Substitutions in a nanobody against an inorganic diphosphatase

The target was an inorganic diphosphatase from the Bacteroidota/Chlorobiota group.

Target sequence: MPERGTRPLPLDLRALRPLVQDHLRWGAWARCIRQNGITVERPRTTAHPDYPSVIYPLDYGFVPGTLVTDGDPLDVFVGSGTTGLVGAILTTDHRQRDREVKLLYDCTPADVYTAHGFINYDRSLLEGVLVLRRPMARLWDAVEGSQAAR

Starting nanobody, numbered sequentially along the chain: QVQLVESGGGPVEAGGSLRLSCAASGRTLDDYALAWFRQAPGKEREFLSVLRWLVAITSIADSVKGRFTMSRDPAKITVYLQMNGLKPEDTAVYYCAAVEVENLLNRDDPSIWADWGQGTQVTVSS

Structure prediction before any mutation:
């Protein structure tokens, strides 16, 4: 369904699947995180430096030693659980007219909803498509079982 | 409970460097976060940095970003605080603390941290 105001880019699931599968190698990214760690640059509850009304609801940072589009490191939201790499949000920034991947690491189901909602709060500026590594039911099982993910 | 023992404090000249160590024992740390705090005379404890143990996921306070870094050695079950460019204002007792990740709510709040070391003194002279 089209959104009000700024018209978002059309969502074509057939075009998205190969892009995600070709560019998101879940095992390789999880291994990279285990080897390189994550540097949190925007801790939860802090304001964006340029937009003070934008408050990060989760820790947000990057995987050191990674280079994605234009030499920027791979971005990641860090959740409140121990679930490991559970998914990504494929974002479109309408002001900069670029697309990025933001990983979801150690996110509970609530954290996943929070990050997705945060990205999509004002879709005229930024919007994102959620891509889960495993079905959401499996993520719920990991939280209930107190599983040490990785 | 996690037992924590800090070491590596001492006197240092302004502009110098020190590396603090915090050896952990008593529990498997897979679901734990460890933090460094400091307390200057007459002041409250100040959050400096946190590291989640299983994967080195680190965050550092703005007040020391660029000068202090946190790391770990899994073989020694130890976390470190590397302090560079030390100033007299960095003089304090430095503490290591631990909490389960699921209870890591407001990192800056000392009351959420379940286990604490006894501290190590750092004194930075002019």

All structures and outcomes here are computed predictions, not laboratory measurements.

Predicted affinity after V101→G, in the nanobody's CDR3, stood far below that of the starting design. V101 had rested against target T82, and with glycine the binder could not be placed reliably. Lost packing or a floppier loop may have been responsible.

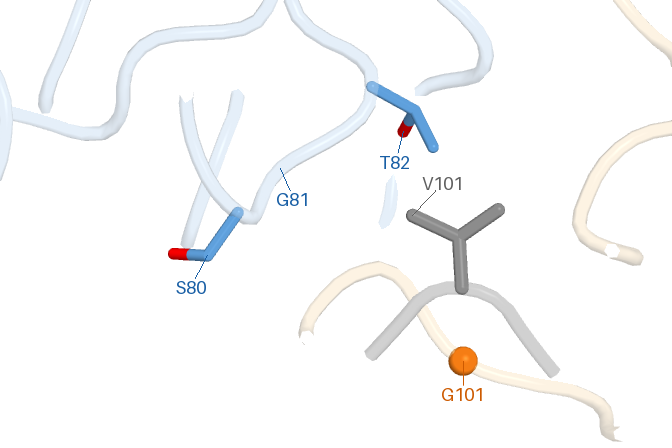
V101→G overlaid on the earlier pose near target S80, G81 and T82, with the old side chain gray, the new residue orange and the target blue. Throughout, dashed lines are the polar contacts of just the one model drawn; some don't hold up in repeat predictions, and the text doesn't count them.

The D108→S change, also in CDR3, greatly decreased predicted affinity. Neither residue made a lasting contact with the target, so the contacts leave this drop unexplained.

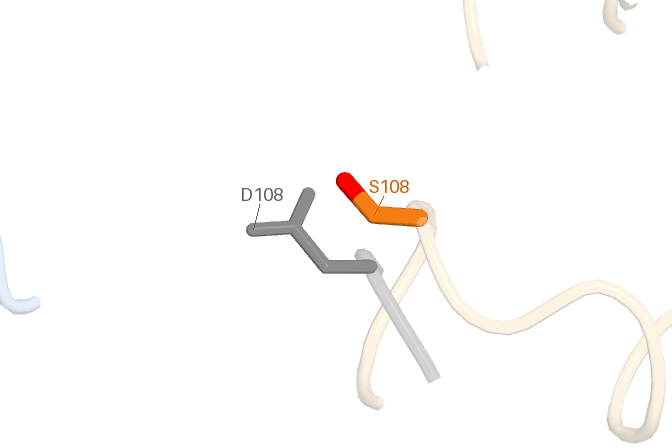
D108→S, with no target residue close enough to draw.

With I57→W in CDR2, modelled binding went steeply downward. The isoleucine had nestled against target I38, V78 and Y105, a hydrophobic patch, and the mutant had no dependable pose. Tryptophan's broad ring probably did not fit there.

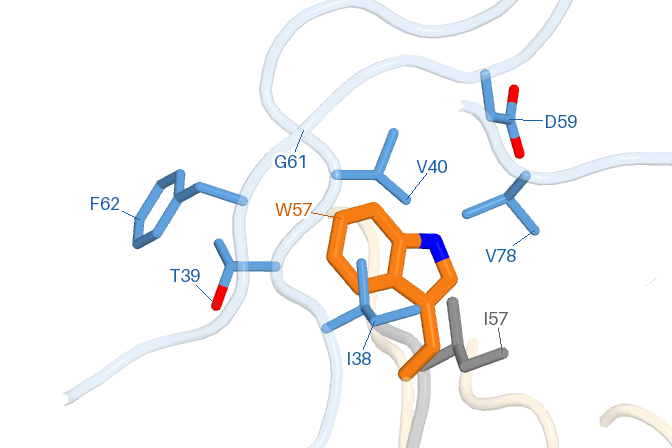
I57→W overlaid on the earlier pose near target I38, V40 and V78.

S59→E + V101→Y left predicted affinity far below that of the starting design. S59, in CDR2, had lain against target V40, and V101 against T82, but the mutant's placement was uncertain. A charge beside a nonpolar side chain, a bulky ring replacing valine, or both could have been at fault.

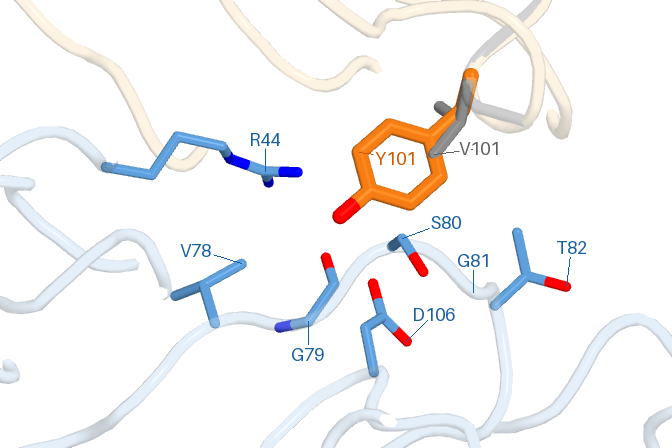
V101→Y overlaid on the earlier pose near target G79, S80, G81 and T82.

Together, D31→N + D108→S increased predicted affinity, and this mutant became the best design so far. Position 31, in CDR1, only grazed target T82 before and after, position 108 still had no stable partner, and binder L54 lost its contact with target R150. Since D108→S alone had fared badly, N31 appeared to make the difference, at least alongside S108. The contacts do not show why.

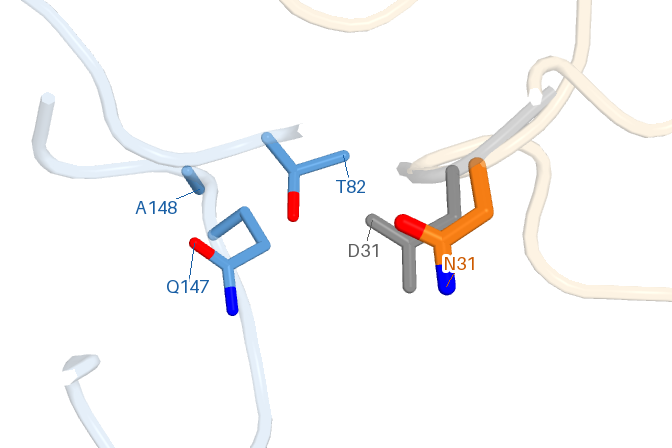
D31→N near target T82, Q147 and A148.

For D30→E + V55→A, expected binding fell sharply. Position 30, in CDR1, had no regular target contact in either form. In CDR2, V55 had packed against target I33, R34, G37 and Y105, whereas alanine reached only Y105, and neighboring binder A56 lost its backbone hydrogen bond to target I38. The smaller side chain plausibly loosened the loop, although neither substitution was tried alone.

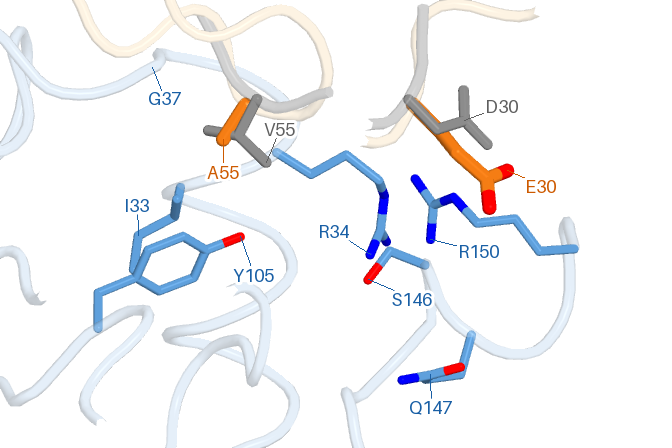
V55→A + D30→E, with target residues including I33, R34, G37 and Y105.

Predicted affinity after S59→I stood above that of the best design so far. Serine had touched only target V40, while isoleucine packed against both V40 and P43, nonpolar neighbors that probably suited a larger hydrophobic side chain. Binder R107 also came close to the like-charged target R44. I59 was carried forward with N31 and S108.

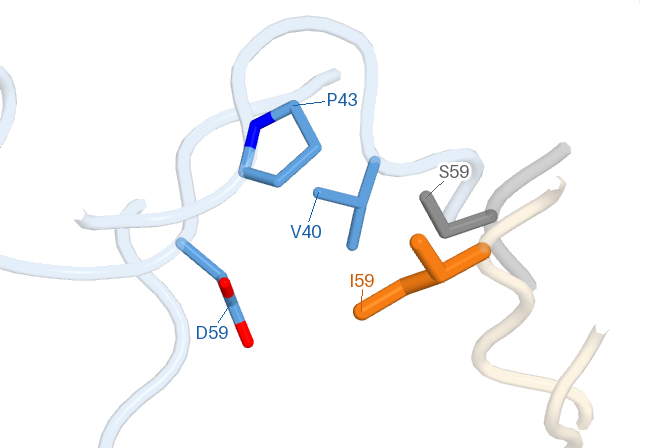
S59→I beside target V40, P43 and D59.

The T58→H change in CDR2 decreased predicted affinity. Histidine kept the backbone hydrogen bonds to target I38 and V40, and added both packing and a hydrogen bond with T39. The extra contacts do not account for the decline. Threonine, which favors an extended backbone, may have better supported pairing with this target strand.

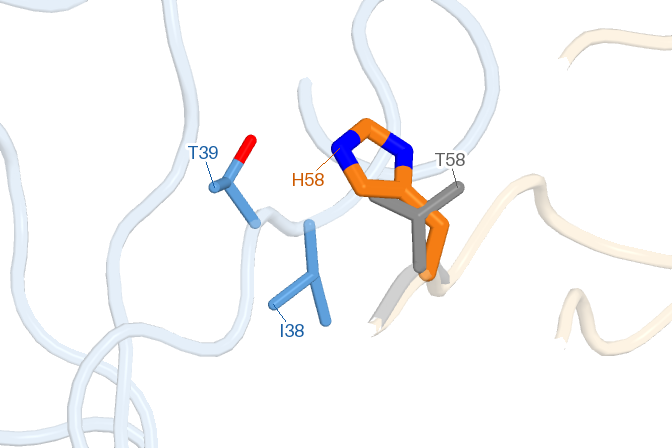
T58→H beside target I38 and T39.

With I57→L, computed binding dropped a long way. The packing against target I38, V78 and Y105 gave way to an uncertain pose. Leucine matches isoleucine in size and hydrophobicity but branches farther from the backbone, which suggested that shape mattered here.

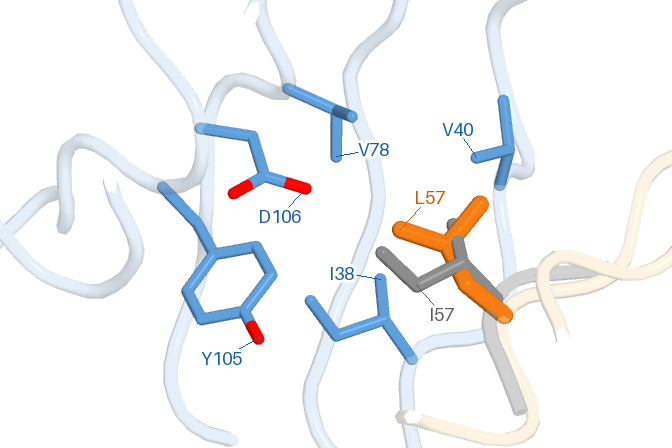
I57→L near target I38, V78 and Y105.

I57→Y put predicted affinity far below that of the best design so far. No convincing pose emerged, perhaps because a flat ring with a polar tip could not occupy isoleucine's place on the same patch.

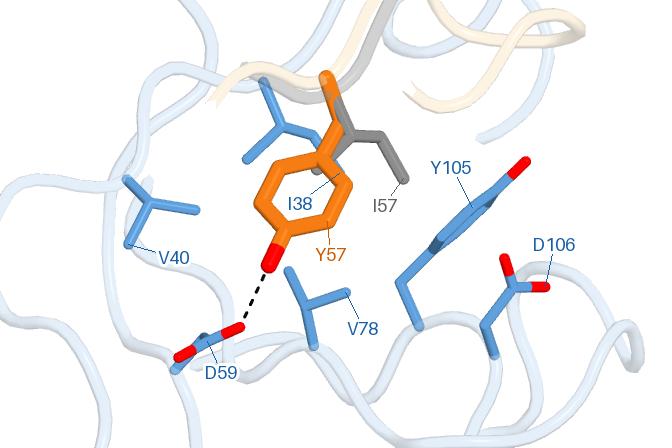
I57→Y near target I38, V40, V78 and Y105.

In CDR2, the R52→G change greatly reduced modelled affinity. The arginine had formed a salt bridge with target D106 and a hydrogen bond to the backbone of target G79. Glycine has no side chain to do either, which likely explains why the mutant could not be positioned with confidence.

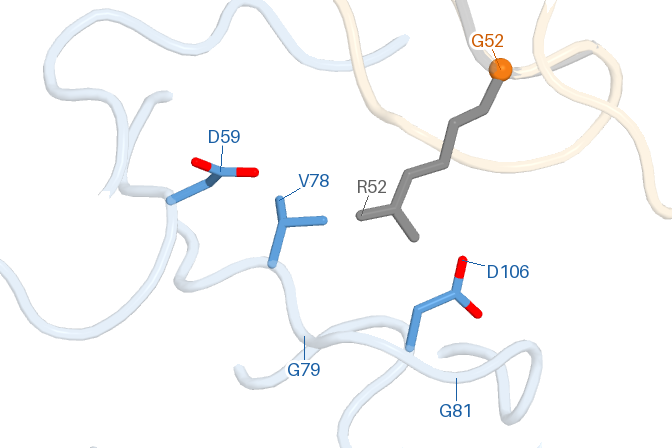
R52→G overlaid on the earlier pose near target D59, G79 and D106.

For R107→Y in CDR3, predicted binding headed steeply downward, and the pose became unreliable. In the best design so far, R107 had made a salt bridge with target D59 while sitting near target R44. Losing that attraction apparently outweighed any relief from separating the positive charges.

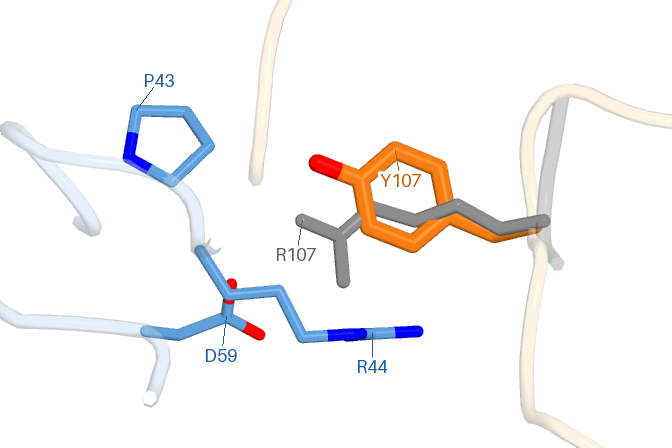
R107→Y overlaid on the earlier pose near target P43, R44 and D59.

Expected affinity after A56→L + T58→F stood well below that of the best design so far. Both CDR2 positions kept their backbone hydrogen bonds, 56 with target I38 and 58 with I38 and V40, but the larger side chains added no contacts. Binder V55 traded packing on target R34 for Y105. The added bulk may have shifted the loop, though the blame cannot be assigned to either substitution.

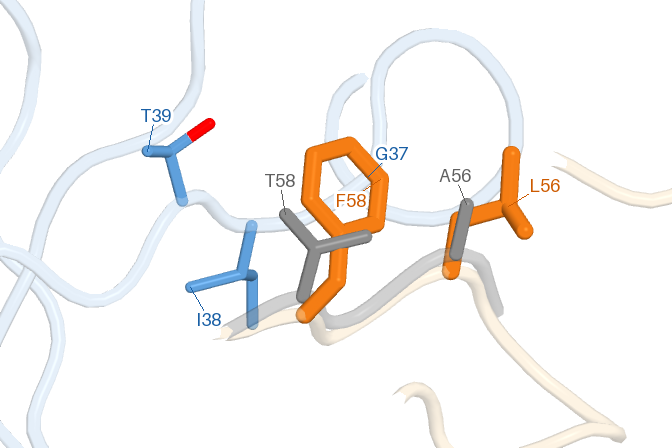
A56→L + T58→F beside target G37, I38 and T39.

The L54→I + I57→L pair in CDR2 sharply decreased predicted affinity and left no trustworthy pose. Beforehand, L54 had been back in contact with target R150, and I57 had sat on its hydrophobic patch. I57→L had caused a large drop by itself, so little could be learned about position 54.

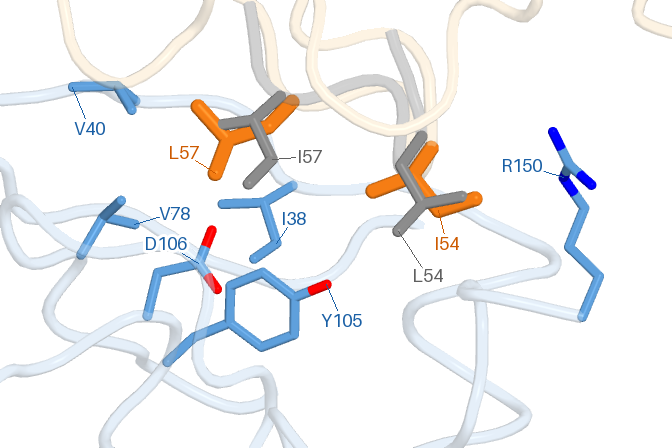
L54→I + I57→L, with target residues including I38, V78, Y105 and R150.

With I57→K, modelled binding again plunged, and the binder's placement was doubtful. Lysine offered a flexible, charged side chain where isoleucine had met target I38, V78 and Y105. Like the other replacements, it presumably could not reproduce that compact nonpolar fit.

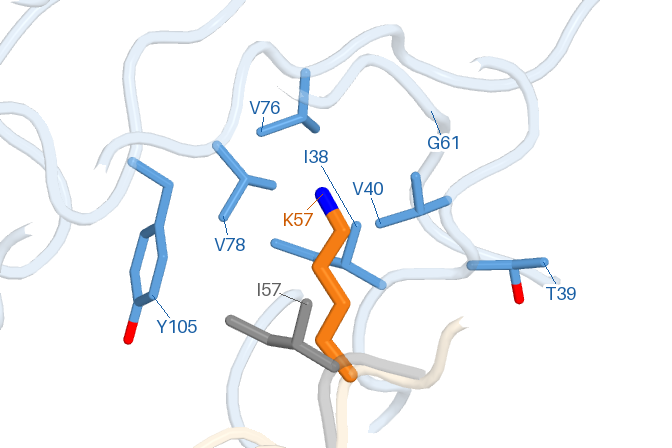
I57→K overlaid on the earlier pose near target I38, V78 and Y105.

Predicted affinity after N106→Y + W113→Y, both in CDR3, stood about level with that of the best design so far, which was retained. Binder N106 had only brushed target R44, W113 had no consistent partner, and neither tyrosine found one. Binder K65 gained a hydrogen bond to the backbone of target E41, and R107 moved away from R44, while V55 lost contact with target G37 and V101 with T82. These gains and losses may have canceled out.

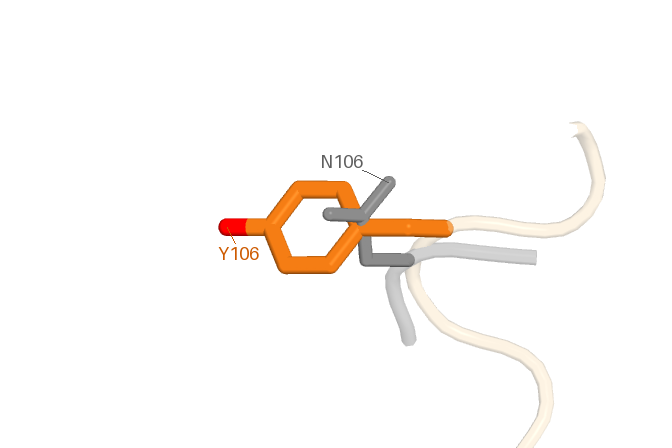
N106→Y, with no target residue close enough to draw.

The E102→R change in CDR3 increased predicted affinity and was kept. Neither glutamate nor arginine held a persistent contact with the target. Reversing the charge might have improved longer-range electrostatics, but the contacts offer no explanation.

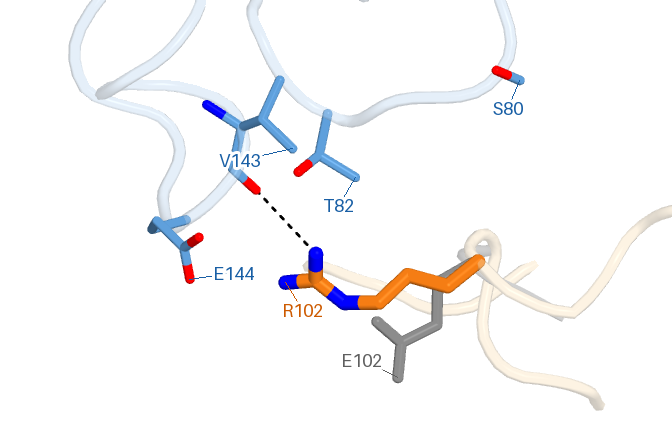
E102→R near target S80, T82, V143 and E144.

This last mutant was the best overall. It carried D31→N + S59→I + E102→R + D108→S, had a confidently modelled interface, and was predicted to bind far better than the starting design.

Final sequence: QVQLVESGGGPVEAGGSLRLSCAASGRTLDNYALAWFRQAPGKEREFLSVLRWLVAITIIADSVKGRFTMSRDPAKITVYLQMNGLKPEDTAVYYCAAVEVRNLLNRSDPSIWADWGQGTQVTVSS

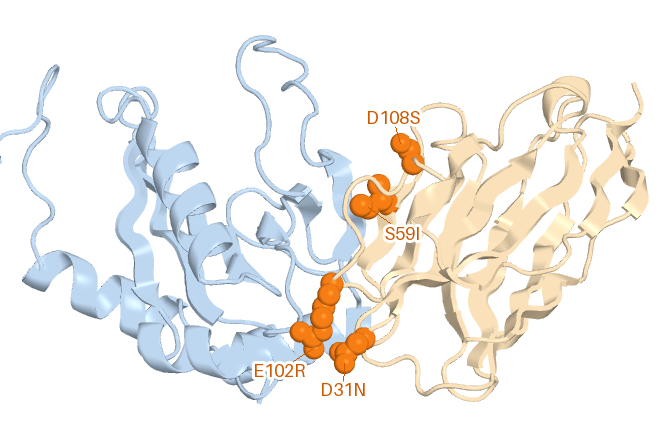
The final complex, with the target pale blue, the binder pale orange and the side chains that differ from the start as orange spheres.

Against this target, the predictions favored an interface built mainly on CDR2. Binder A56 and T58 paired through their backbones with the target strand at I38 and V40, flanked by branched hydrophobic side chains: V55 against target I33 and R34, I57 against I38, V78 and Y105, and I59 against V40 and P43. Arginines supplied the charged anchors, with binder R52 reaching target D106 and the G79 backbone, and binder R107 reaching target D59. In CDR3, a compact valine at 101 suited target T82. At the margins, the predictions favored R102, and N31 together with S108, for reasons the contacts did not reveal.

The predictions argued against replacing I57, even with leucine, removing either anchoring arginine, putting glycine at 101 or histidine at 58, and introducing S108 alone. On the weaker evidence of paired substitutions, they also discouraged shrinking V55, adding bulk at 56 or 101, and placing phenylalanine at 58 or a negative charge at 59.